Interviewer: Which surface of the target, a Bacteroidota acylphosphatase, does this nanobody cover?

Target: MKTVRLIIKGKVQGVFYRATAKDVADLTGVKGWVKNLPDNNVEITATATEETLQKFINWCKQGPPKARVDDVIVEELDLEEFNGFRIIR

Starting nanobody: EVQLVESGGGLVQTGDSLRLSCAASGSSFILFQAAWFRQAPGKQRELVARVTFGESPEYADFAKVRFTISRDTAKQTVYLQMSSLRPEDTAVYYCAVVDGGKLYWGQGTQVTVSS

Modelled complex:
Amino acid sequence: MKTVRLIIKGKVQGVFYRATAKDVADLTGVKGWVKNLPDNNVEITATATEETLQKFINWCKQGPPKARVDDVIVEELDLEEFNGFRIIR
Amino acid sequence: EVQLVESGGGLVQTGDSLRLSCAASGSSFILFQAAWFRQAPGKQRELVARVTFGESPEYADFAKVRFTISRDTAKQTVYLQMSSLRPEDTAVYYCAVVDGGKLYWGQGTQVTVSS
Repeated sequence: MKTVRLIIKGKVQGVFYRATAKDVADLTGVKGWVKNLPDNNVEITATATEETLQKFINWCKQGPPKARVDDVIVEELDLEEFNGFRIIR
Repeated sequence: EVQLVESGGGLVQTGDSLRLSCAASGSSFILFQAAWFRQAPGKQRELVARVTFGESPEYADFAKVRFTISRDTAKQTVYLQMSSLRPEDTAVYYCAVVDGGKLYWGQGTQVTVSS
């Protein structure tokens, strides 16, 4: 089990990125949260097995159809457990 | 390309059972991870159940007792067996998979539970 912070850069707000990320997290078993940042990027904190995180990160690099993902910055954090995956305002 | 087709929805009465099917095509080994979601009018789509190859199924709290997810890899099909249905279960039910880094949805099947 690992916890990572992801910063999703690009045209990623207003394109259903957070809602779709929650669907993918729920489907794959990723716990954590997602929120919009003031700089128009998206931040995710994600806890799962390393294998599951790689699959989740691969989706994050594509995003939903209307998104343009320019970069995904990954930072490993100290392990933190969460109860489900939530969208934070 | 993965294509998903749900079936088995319909109008039933409170207390009835219903079995939903999700037939998948476009991959020779499709059901690595699959899930059922549902969306009631005016509500957000929510996970019902998920299955991952080699792991026990996981269920949302409302589904733990009354619903069972299963799969038949030979038929490339995922099922949702629903029992003790309630009006609150009225929703469009969707199956979903992630394959090759892409999220695929079916078209949905309507389940309506009358009192």

Designer: It covers two helical stretches, target T20 to T28 and E51 to Q62, and loop residues G29 and K31. Every structure and outcome here is a computed prediction, with no measurement behind it. Numbering is sequential along each chain, not an antibody scheme, and residues are the nanobody's unless I assign them to the target.

Interviewer: Each round alters the template, the best design so far. What does R50G do?

Designer: It ranks worse. R50, in CDR2, hydrogen-bonds to the backbone of target D26 and rests against target L27. Glycine leaves no reliable pose, suggesting those contacts outweigh any repulsion between the arginine and nearby target K31.

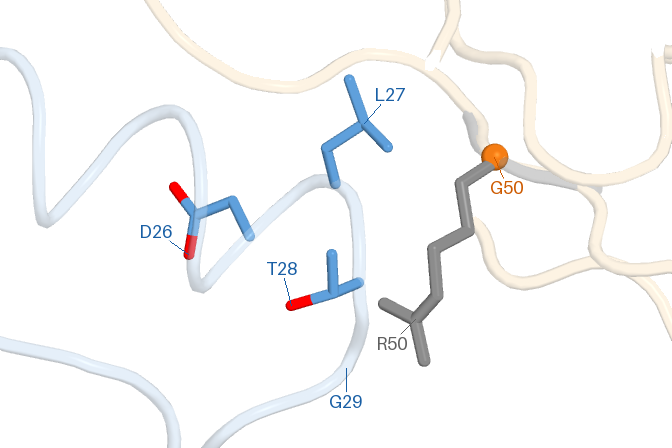
R50G overlaid on the earlier pose, with the old side chain gray, the new residue orange and target D26 to G29 blue. Here and below, any dashes link polar atoms that lie close in one sampled model; the description keeps to bonds found in a majority of the models.

Interviewer: And A35L, in CDR1?

Designer: It is predicted to weaken binding. A35 sits against target L27, and with leucine the placement becomes uncertain, perhaps for lack of room.

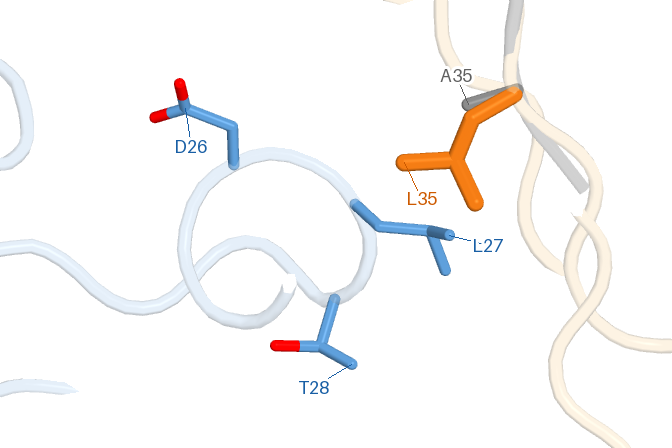
A35L on the earlier pose, beside target D26, L27 and T28.

Interviewer: What about A96F, in CDR3?

Designer: That ranks worse. A96 only grazes target L27, but the gap may be too small for a ring, and no convincing pose emerges.

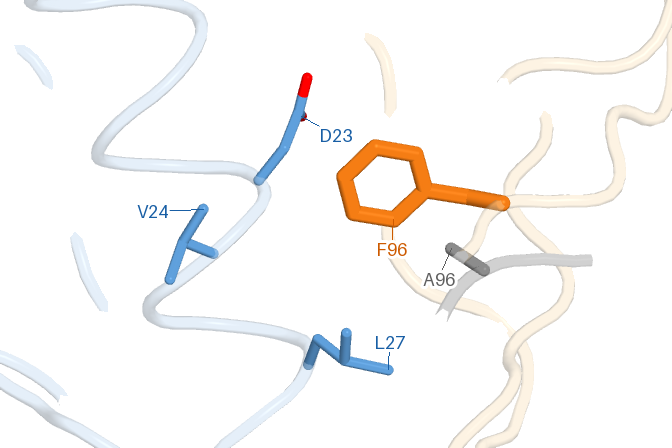
A96F with target D23, V24 and L27.

Interviewer: How does K102R fare?

Designer: It ranks better and enters the template. This CDR3 lysine just brushes target Q62, and arginine makes no lasting contact, so the contacts don't explain the gain.

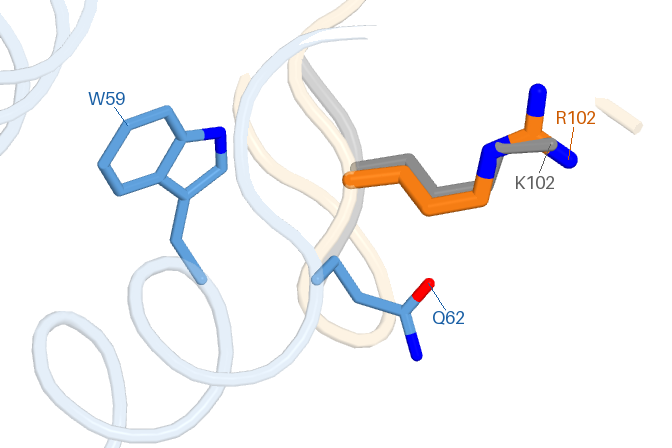
K102R with target W59 and Q62.

Interviewer: What happens with R50V?

Designer: It is predicted to destabilize the complex greatly, leaving no dependable pose. Valine is short and nonpolar, so it cannot replace arginine's hydrogen bond to the backbone of target D26.

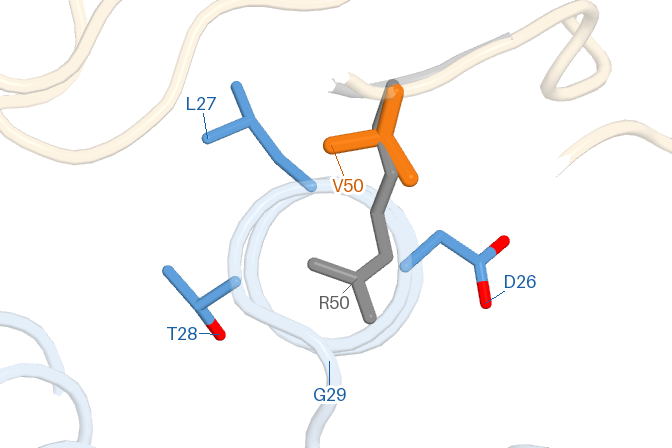
R50V on the earlier pose, near target D26 to G29.

Interviewer: And R50F?

Designer: It ranks far worse, again without a trustworthy pose. Phenylalanine offers bulk for target L27 but no side-chain donor. With glycine and valine also losing, I infer that arginine's reach and hydrogen bonding both matter.

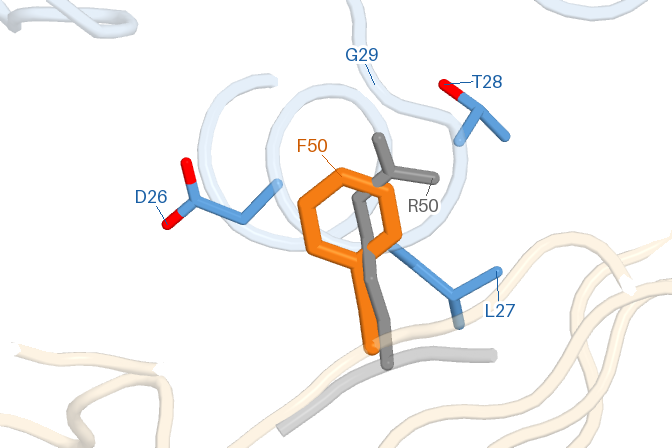
R50F overlaid on the earlier pose, with target D26 to G29.

Interviewer: What does L103P do in CDR3?

Designer: It is predicted to be severely damaging. L103 lies against target V24, while the proline variant has no clear placement. Proline may both remove that hydrophobic contact and distort the backbone.

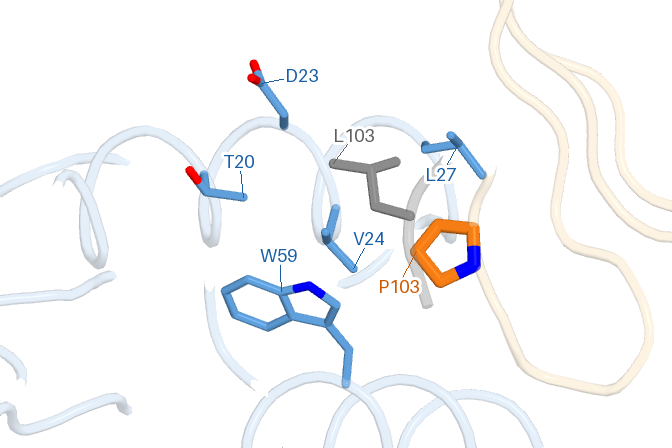
L103P on the earlier pose, near target D23, V24 and W59.

Interviewer: How about Q33F, in CDR1?

Designer: It is predicted to be tolerated, ranking about level, so Q33 stays. Both side chains contact target L27 and T28. The ring gives up a hydrogen bond to the latter's backbone but reaches target T52 and K55, while R50 picks up target G29. The gains and loss may cancel.

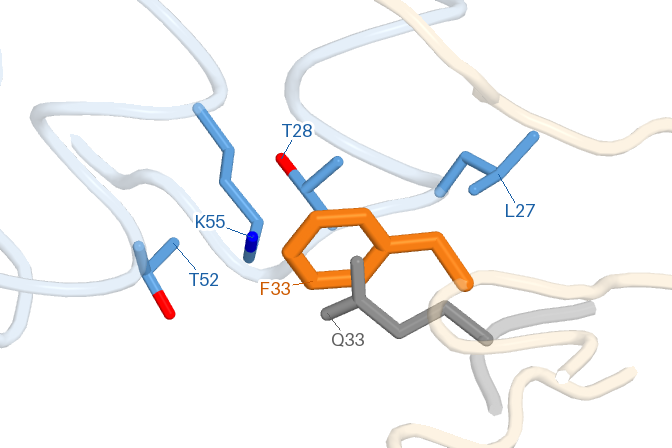
Q33F with target L27, T28, T52 and K55.

Interviewer: And A96Y?

Designer: It ranks far worse. Alanine's light touch on target L27 gives way to an unsettled pose. Like phenylalanine, tyrosine is probably too large here.

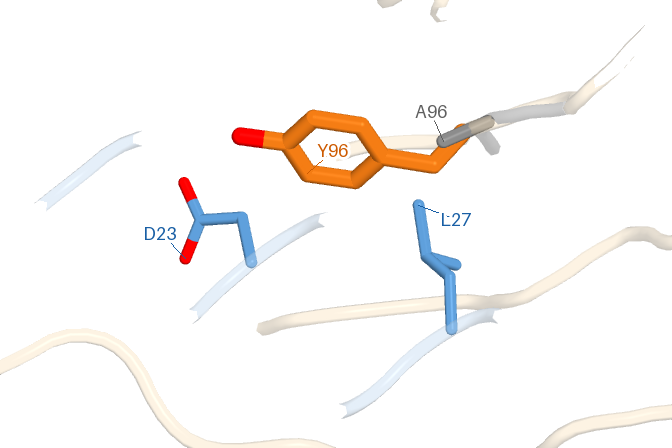
A96Y beside target D23 and L27.

Interviewer: What comes of L103Y?

Designer: The variant is predicted to bind much more weakly, and cannot be placed reliably. Taken with proline, this suggests that target V24 suits leucine's aliphatic shape, which a broad, polar-tipped ring doesn't reproduce.

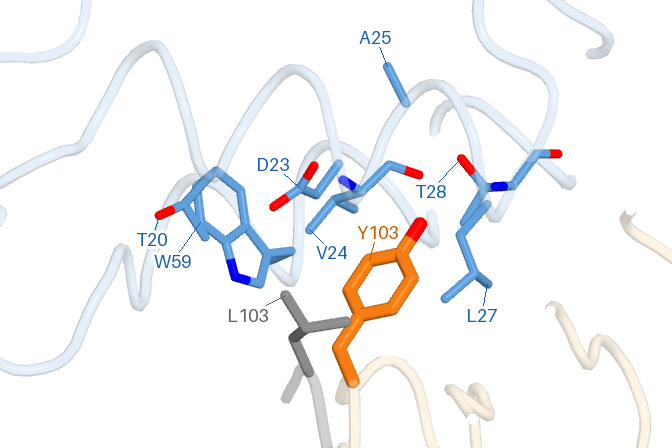
L103Y on the earlier pose, near target T20, V24 and W59.

Interviewer: What about A35S?

Designer: It is predicted to weaken binding sharply, with no credible pose. Serine would put a hydroxyl against hydrophobic target L27, where alanine has a plain methyl. Since leucine also loses, the position seems to need something both small and nonpolar.

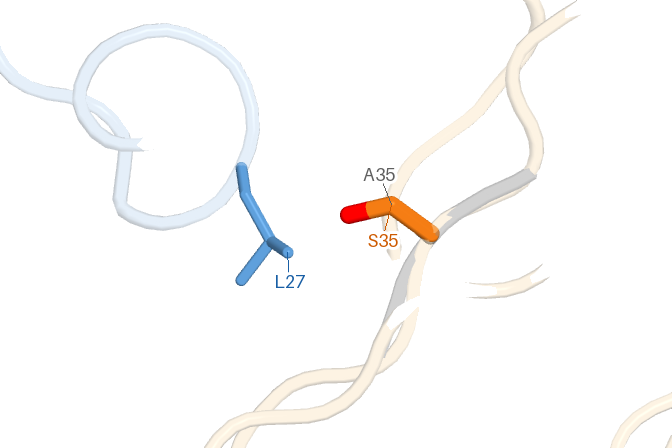
A35S on the earlier pose, beside target L27.

Interviewer: And G101R, in CDR3?

Designer: It ranks worse. Glycine and arginine both merely skim target N58, W59 and Q62, so the contacts offer no explanation.

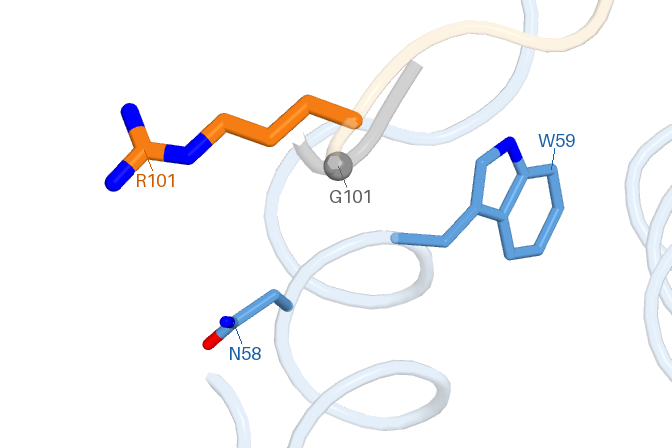
G101R with target N58 and W59.

Interviewer: How does A96F do with R102 now present?

Designer: It ranks far worse than this template. Alanine still grazes target L27 and the ring again leaves the pose uncertain, consistent with crowding.

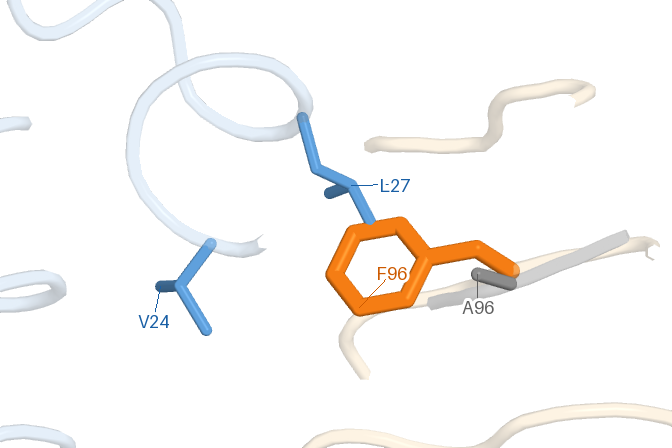
A96F on the earlier pose, near target V24 and L27.

Interviewer: What does V98L do?

Designer: It is predicted to strengthen binding greatly, and joins the template. In CDR3, valine contacts target V24 and L27, whereas leucine contacts target V24 and W59. Its extra carbon plausibly lets it bridge hydrophobic side chains on both helices. R50 also gains contact with target T28 and G29.

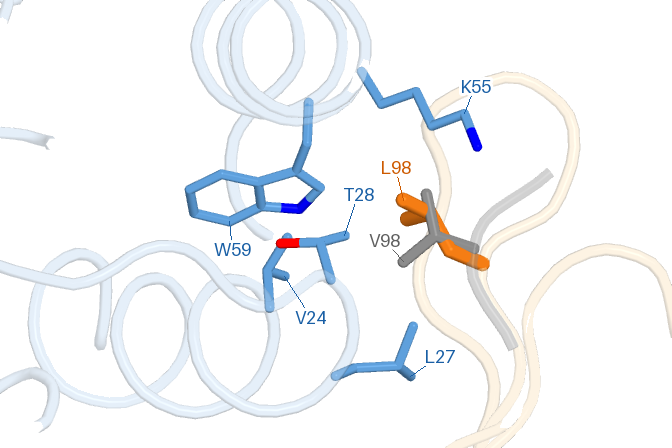
V98L among target V24, L27, T28, K55 and W59.

Interviewer: And G101S?

Designer: Predicted binding is essentially unchanged, so glycine stays. Serine brushes target N58 as well as the target W59 and Q62 that glycine skims. However, R50 loses target G29, and the G100 backbone loses its hydrogen bond to target Q62.

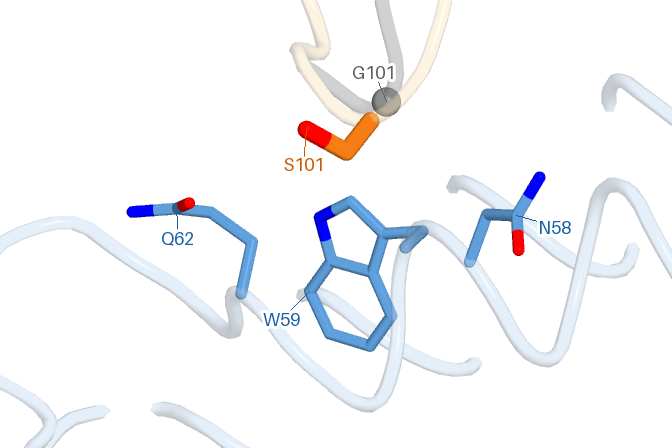
G101S with target N58, W59 and Q62.

Interviewer: What about Q33F alongside L98?

Designer: Now it is predicted to stabilize the complex, and it is carried forward. The ring again keeps target L27 and T28 and adds target T52 and K55. In this template glutamine already lacks its hydrogen bond to the target backbone, so the wider packing may come at less cost.

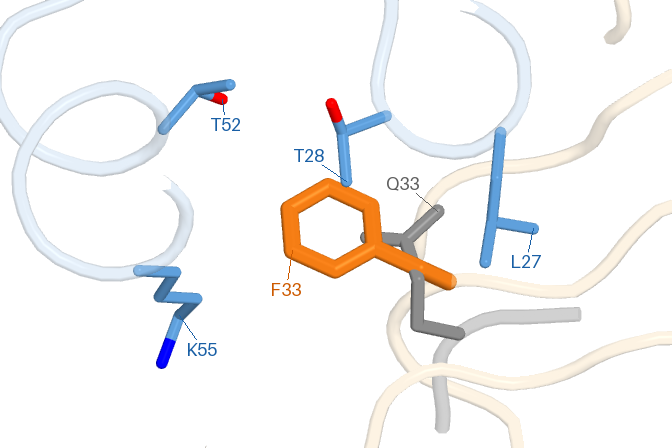
Q33F beside target L27, T28, T52 and K55.

Interviewer: And G101S with F33 in place?

Designer: This time it ranks worse. Either residue only skims target N58, W59 and Q62, leaving the cause unclear. Glycine's backbone freedom may suit this loop, though serine's earlier tie makes that tentative.

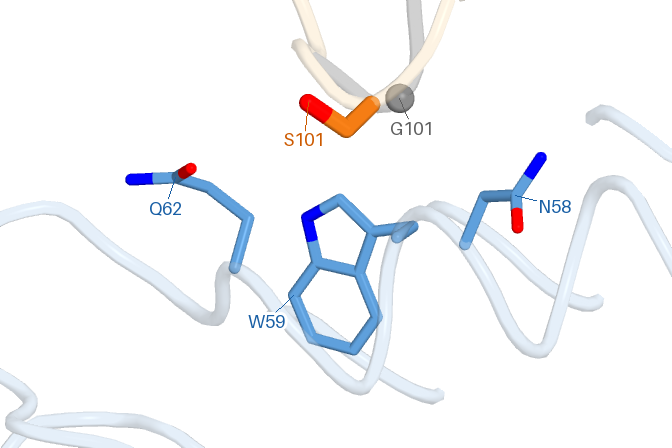
G101S near target N58, W59 and Q62.

Interviewer: How does A34H fare, in CDR1?

Designer: It is predicted to be advantageous and is kept. Histidine, like alanine, hardly meets target L27, so the effect is probably indirect. Elsewhere, R50 gains a hydrogen bond to that leucine's backbone, A96 settles against the same residue, and E58 in CDR2 forms a salt bridge with target K31.

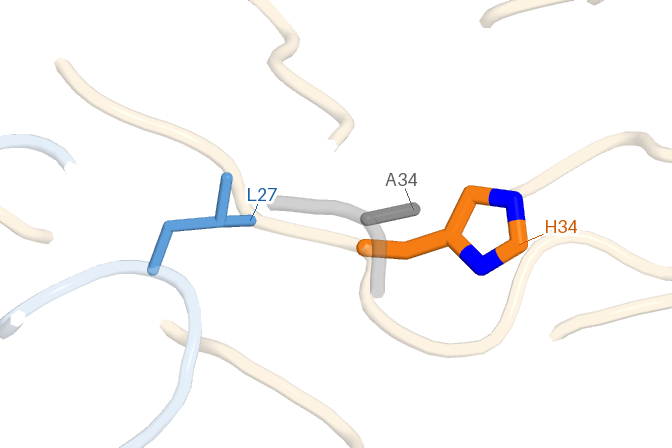
A34H beside target L27.

Interviewer: Which design comes out best overall?

Designer: Q33F/A34H/V98L/K102R, which ranks far better than the start and has a confidently predicted interface.

Its sequence: EVQLVESGGGLVQTGDSLRLSCAASGSSFILFFHAWFRQAPGKQRELVARVTFGESPEYADFAKVRFTISRDTAKQTVYLQMSSLRPEDTAVYYCAVLDGGRLYWGQGTQVTVSS

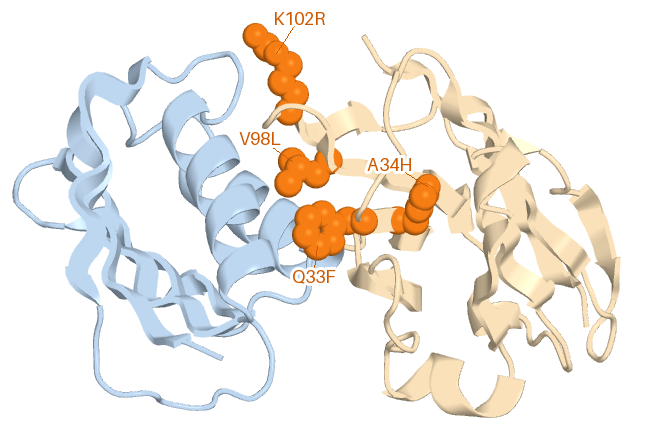
The whole complex, with the target pale blue, the nanobody pale orange and the Q33F/A34H/V98L/K102R side chains as orange spheres.

Interviewer: So what does this target want from a binder?

Designer: The predictions favor a close nonpolar fit around target L27 and V24. That means small alanines at 35 and 96, framework F37 alongside, leucine at 103, and a leucine at 98 reaching target W59. With L98 present, they favor phenylalanine at 33, which joins F32 against the helix bearing target K55.

Around that core they favor arginine at 50, hydrogen-bonding to the backbone of target L27 and T28. The best model also pairs R45 with target D23, E58 with target K31 and the G100 backbone with target Q62, though no round tests those positions. H34 and R102 are favored despite little direct contact.

The predictions disfavor aromatic rings at 96, bulk or polarity at 35, proline or tyrosine at 103, and replacing R50. At 101, neither serine nor arginine ranks above glycine.